# A nanobody at the surface of a bacterial PIN domain

The target was a bacterial PIN domain-containing protein. Its site combined helical surface with neighbouring loops and strands, offering a nanobody small hydrophobic side chains and accessible backbone groups.

Target sequence: MKLLLDTHALLWWLSDNPTIREEAKKAIASADNLVFVSAVSAWEISMKRAMGKLTAPENISEALVANLFQPLPISVEHGEKVGKLPSYHKDPFDRMLIAQALSENLIVVTRDSQFAPYGLDILRA

Starting nanobody: QLQLVESGGGLVQAGGSMRLSCAASRNDDSILYGWHRQAPGKQRELVAKILGDSTGYADSVKGRFTISRDNTKNTVYLQMNSLKVEDTAVYYCAAGRYGSLSVYWGQGTQVTVSS

All structures and outcomes were computed, and none was backed by experiment. Numbering runs sequentially along each chain and follows no antibody convention.

In the starting model, the binder's CDR3 loop lay across target Trp13, Ala29, Pro57 and the helix from Glu62 to Asn67. CDR1 met target Asn67 and Leu68, and CDR2 the loop around target Ala31. The framework also took part, with its Asp59 forming a salt bridge to target Lys2. Each step made one substitution in the baseline, the best nanobody so far.

## 1. Arginine in place of Tyr98

Tyr98 of CDR3 rested against target Trp13, Ala29 and Asn67 and hydrogen-bonded to the Ala29 backbone. With arginine here, predicted binding suffered. The variant had no reliable placement, perhaps because a flexible, charged chain could not reproduce the ring's packing.

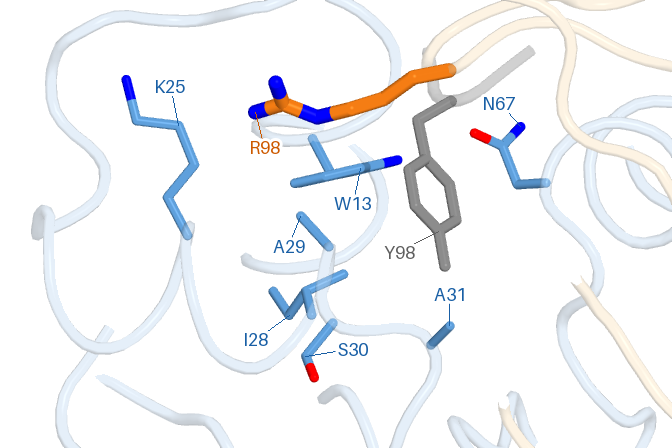
Arginine (orange) in place of binder Tyr98 (gray), with target residues in blue, including Trp13, Ala29 and Asn67. The close-ups each come from a single predicted structure, whose polar contacts are dashed; the description keeps to bonds found in a majority of the models.

## 2. Threonine in place of Gly99

The backbone of Gly99 in CDR3 hydrogen-bonded to target Asn67. From what the model said, threonine likely diminished binding. Its contacts were uncertain, but a branched side chain may have hindered the turn that presented this bond.

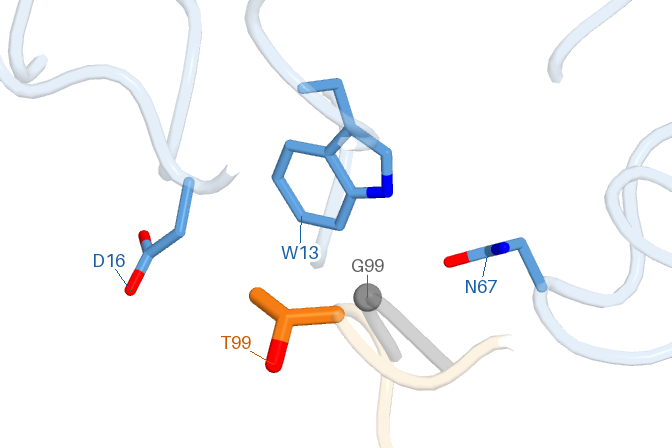
Threonine in place of binder Gly99, near target Trp13, Asp16 and Asn67.

## 3. Methionine in place of Leu32

Leu32 of CDR1 sat against target Asn67 and Leu68. For binding to the target, methionine was predicted to be harmful. No dependable complex emerged. Since both residues are hydrophobic, leucine's compact, branched shape probably mattered.

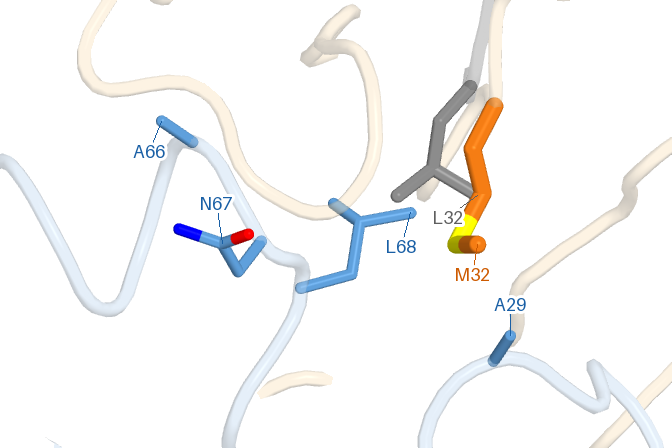
Methionine in place of binder Leu32, near target Asn67 and Leu68.

## 4. Glycine in place of Leu101

Leu101 of CDR3 leaned on target Pro57. On the change to glycine, modelled binding suffered. The binder's position became unclear, plausibly because removing the side chain gave up a nonpolar contact and loosened the loop.

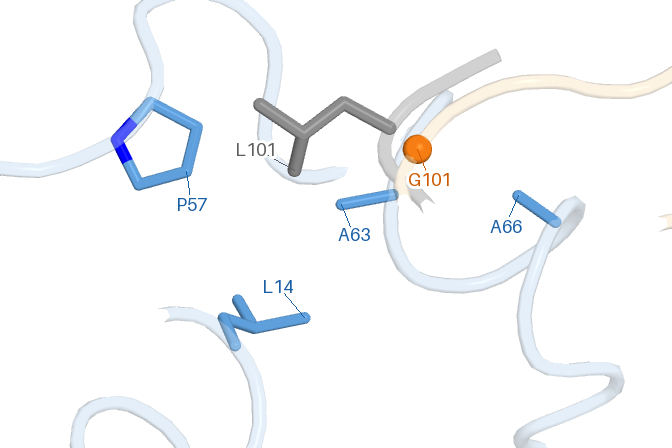
Glycine in place of binder Leu101, near target Leu14 and Pro57.

## 5. Arginine in place of Gly34

Gly34 of CDR1 only grazed target Leu68. According to the model, arginine likely weakened binding. No new contacts could be trusted, though a long, charged residue would presumably be hard to accommodate beside that leucine.

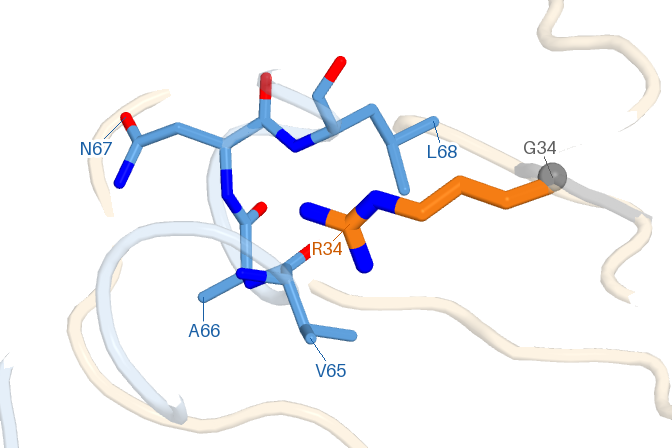
Arginine in place of binder Gly34, laid onto the baseline pose near target Val65 to Leu68.

## 6. Glycine in place of Ser100

Ser100 of CDR3 hydrogen-bonded through its backbone to target Asn67. For predicted binding, glycine was beneficial, and this variant became the baseline. Glycine kept the same bond, so the contacts did not explain the gain. Its wider range of backbone angles may have eased the turn.

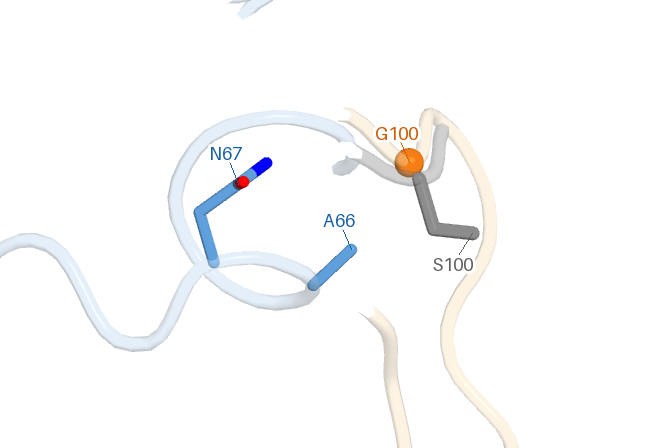
Glycine in place of binder Ser100, near target Ala66 and Asn67.

## 7. Serine in place of Gly99

Binder Gly99, now next to Gly100, still made its backbone bond to target Asn67. With serine, computed binding suffered severely, and no credible arrangement was found. Together with the threonine result, this suggested that even a small side chain disturbed the loop's shape or fit.

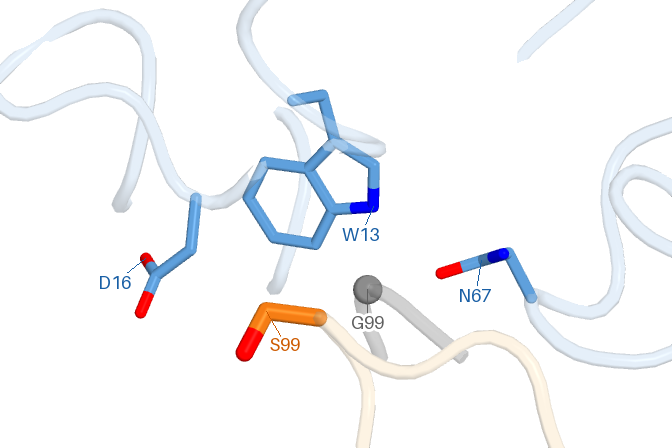
Serine in place of binder Gly99, near target Trp13, Asp16 and Asn67.

## 8. Arginine in place of Tyr98

In the Gly100 baseline, binder Tyr98 retained its packing with target Trp13, Ala29 and Asn67 and its bond to the Ala29 backbone. The model indicated that arginine likely diminished binding here too. The complex was again poorly defined, suggesting that the altered loop still depended on tyrosine's ring, its hydroxyl or both.

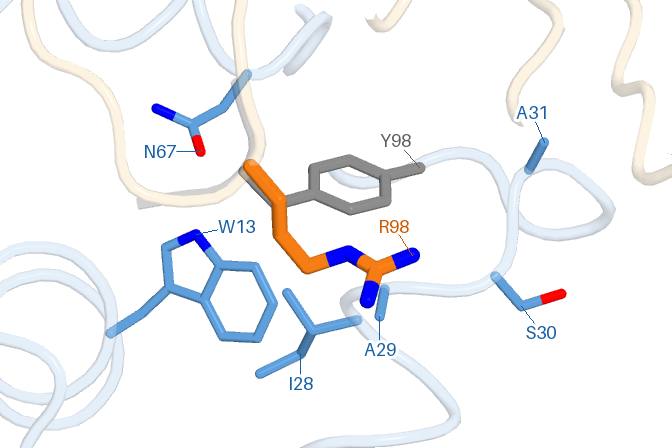
Arginine in place of binder Tyr98, near target Trp13, Ala29 and Asn67.

## 9. Methionine in place of Thr55

Thr55 of CDR2 brushed target Ala31 and Asp32. For predicted binding, methionine was essentially inconsequential, and the baseline kept threonine. Met55 formed a backbone-to-backbone hydrogen bond with target Asp32. Such a bond uses no side-chain atoms, and the side chain here may have mattered little.

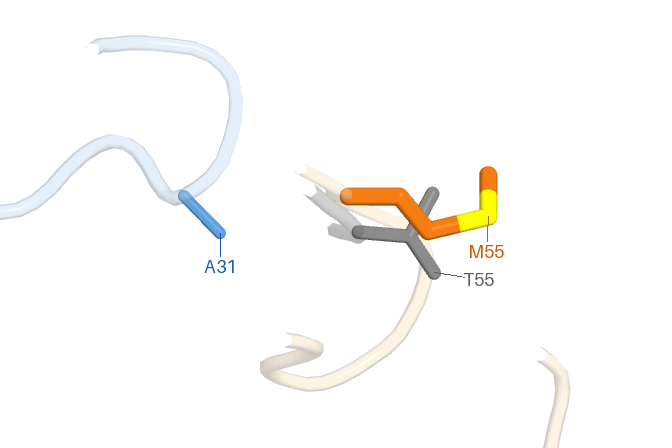
Methionine in place of binder Thr55, near target Ala31.

## 10. Asparagine in place of Tyr33

Tyr33 of CDR1 had only marginal contact with target Leu68. On substitution with asparagine, predicted binding suffered, and the binder could not be placed with assurance. So slight a contact did not account for the loss; the ring may instead have supported the nanobody's own loops.

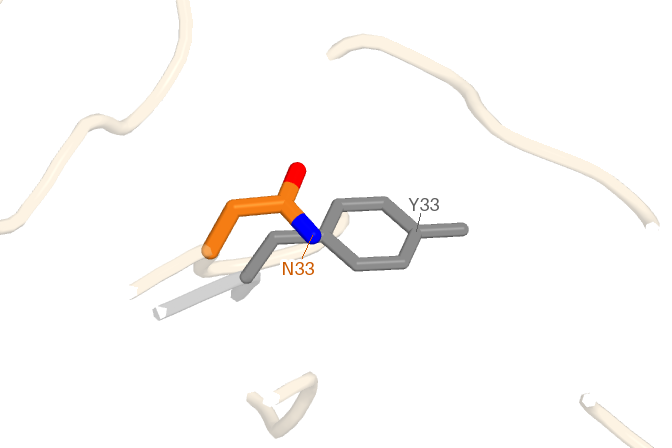
Asparagine in place of binder Tyr33, with no target residue close enough to be drawn.

## 11. Methionine in place of Ser102

Ser102 of CDR3 lightly touched target Glu62 and Ala66. From what the model said, methionine likely reduced binding. Its interactions remained unresolved. The longer side chain may have crowded the helix, or the loop may have missed serine's hydroxyl.

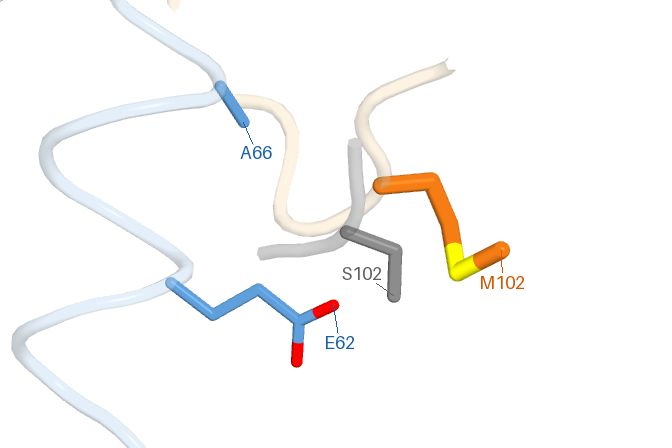
Methionine in place of binder Ser102, near target Glu62 and Ala66.

## 12. Glutamate in place of Gly96

Gly96 of CDR3 just reached target Ala66. For binding to the target, glutamate was predicted to be very harmful. No convincing complex resulted. The substitution probably forced both bulk and a poorly solvated charge against a largely nonpolar stretch of helix.

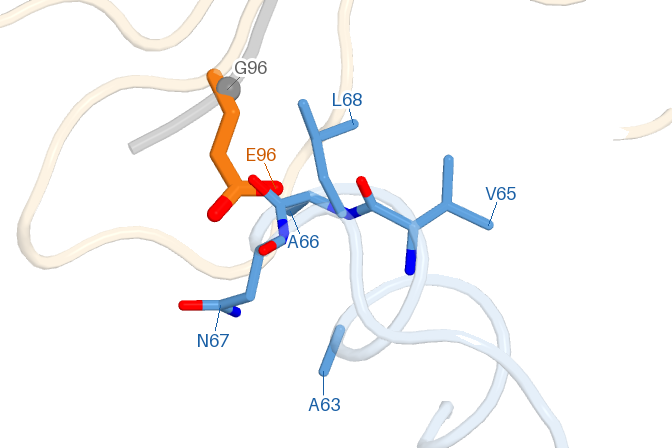
Glutamate in place of binder Gly96, laid onto the baseline pose near target Val65, Ala66 and Asn67.

## 13. Asparagine in place of Lys49

Lys49 of CDR2 lay against target Ala31 and Leu68 and hydrogen-bonded to the backbone of target Asn33. With asparagine, modelled binding suffered greatly, and the binder's orientation was left in doubt. Asparagine can donate hydrogen bonds, but was probably too short to span these contacts.

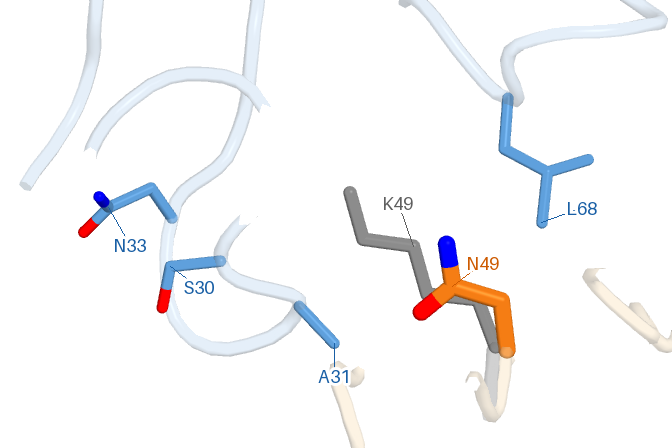
Asparagine in place of binder Lys49, laid onto the baseline pose near target Ala31, Asn33 and Leu68.

## 14. Leucine in place of Ser54

Ser54 of CDR2 fitted against target Ala31. By the model's account, leucine likely diminished binding. No firm geometry was obtained, but the larger residue may have prevented a close approach to the target loop.

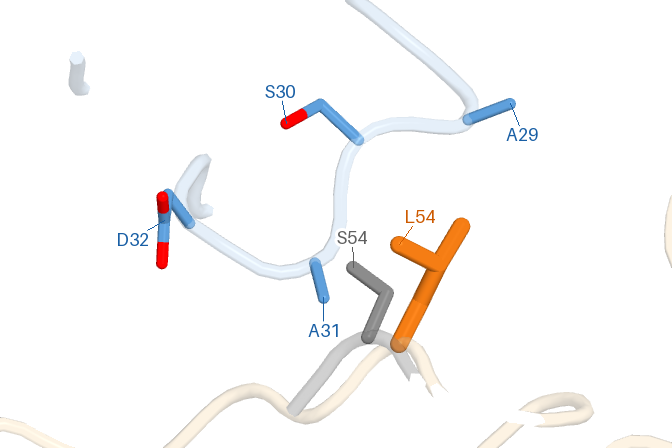
Leucine in place of binder Ser54, near target Ala29 to Asp32.

## 15. Isoleucine in place of Lys49

Binder Lys49 bridged target Ala31 and Leu68 while bonding to the target's Asn33 backbone. For computed binding, isoleucine was very harmful, and its contacts could not be established. Neither a shorter polar residue nor a hydrophobic one had served, suggesting that the site favored lysine's combination of reach and a charged, hydrogen-bonding tip.

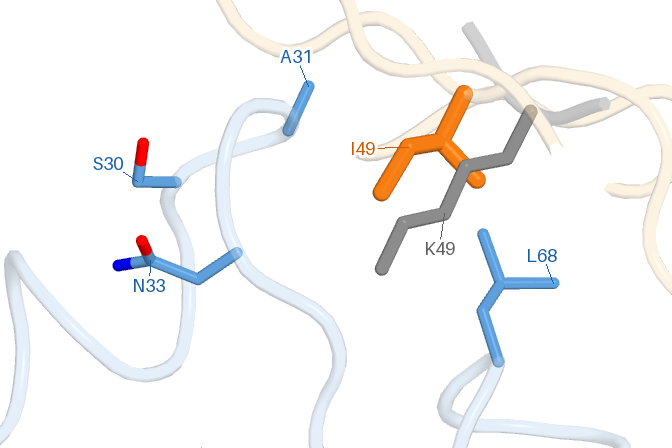
Isoleucine in place of binder Lys49, near target Ala31, Asn33 and Leu68.

## 16. Methionine in place of Leu32

In the Gly100 baseline, binder Leu32 still met target Asn67 and Leu68. With methionine, predicted binding suffered, as in step 3. The placement was again unreliable, reinforcing the inference that hydrophobicity alone was insufficient here.

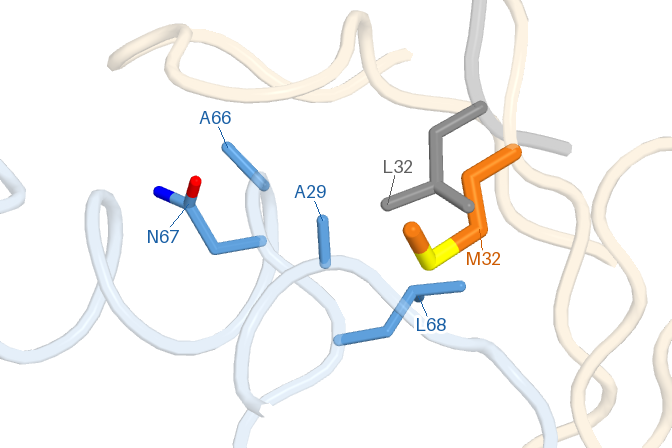
Methionine in place of binder Leu32, near target Asn67 and Leu68.

## 17. Alanine in place of Val103

Val103 of CDR3 pressed against target Glu62, Val65 and Ala66. From what the model said, alanine likely enhanced binding, and it joined Gly100 in the baseline.

Ala103 stayed against target Val65 and Ala66, while its backbone now hydrogen-bonded to target Glu62. Elsewhere, the backbone of binder Leu46 gained a bond to target Gln70, and binder Tyr98 lost its packing with target Asn67. The smaller side chain may have let the main chain approach the helix, slightly reseating the nanobody.

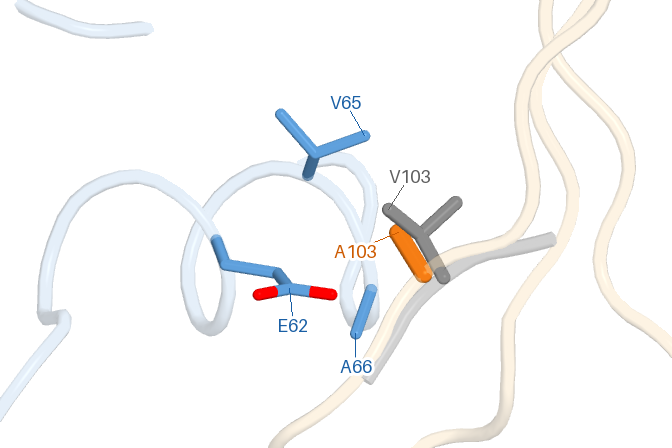
Alanine in place of binder Val103, near target Glu62, Val65 and Ala66.

## 18. Glycine in place of Leu51

Leu51 of CDR2 made only glancing contact with target Ala31. For binding to the target, glycine was predicted to be beneficial, and it was carried forward.

Gly51 likewise scarcely reached target Ala31. Binder Ser54, however, settled against that residue, and binder Leu46 exchanged its hydrogen bond to target Gln70 for packing. The benefit was probably indirect, perhaps through an adjustment of CDR2.

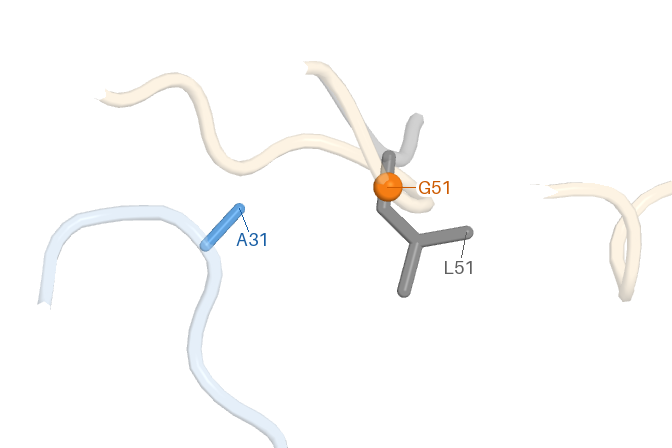
Glycine in place of binder Leu51, near target Ala31.

## The resulting design and the target's preferences

The best design carried glycine in place of Leu51, glycine in place of Ser100 and alanine in place of Val103. Its interface was modelled with confidence, and its predicted binding was far better than that of the starting nanobody.

Final nanobody: QLQLVESGGGLVQAGGSMRLSCAASRNDDSILYGWHRQAPGKQRELVAKIGGDSTGYADSVKGRFTISRDNTKNTVYLQMNSLKVEDTAVYYCAAGRYGGLSAYWGQGTQVTVSS

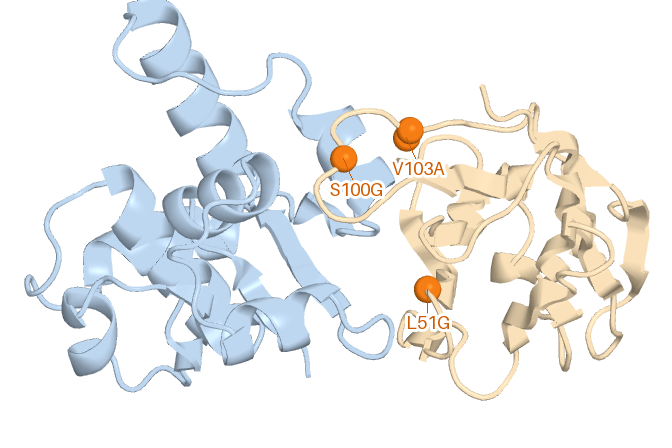
The final complex, with the target pale blue, the binder pale orange and the substitutions at binder positions 51, 100 and 103 as orange spheres.

The predictions favored a binder that kept a few well-fitted side chains. These were Lys49, long enough to reach the target's Asn33 backbone; aromatic Tyr98 against target Trp13 and Ala29; branched Leu32 against target Asn67 and Leu68; and hydrophobic Leu101 against target Leu14 and Pro57. In the framework, His36 and Trp105 met target Val65, Leu46 met target Leu68 and Gln70, and Asp59 paired with target Lys2, although none of these positions was varied.

Much of the remaining recognition ran through the binder's backbone: Gly56 to target Ala31, Arg97 to target Ala66, Gly99 and Gly100 to target Asn67, and Ala103 to target Glu62. In and around these segments the predictions favored small residues, namely glycine at binder positions 51, 99 and 100 and alanine at 103. They disfavored large charged residues in place of binder Gly34 or Gly96, bulkier hydrophobic ones in place of Ser54 or Ser102, and smaller ones in place of Tyr33, Lys49 or Leu101.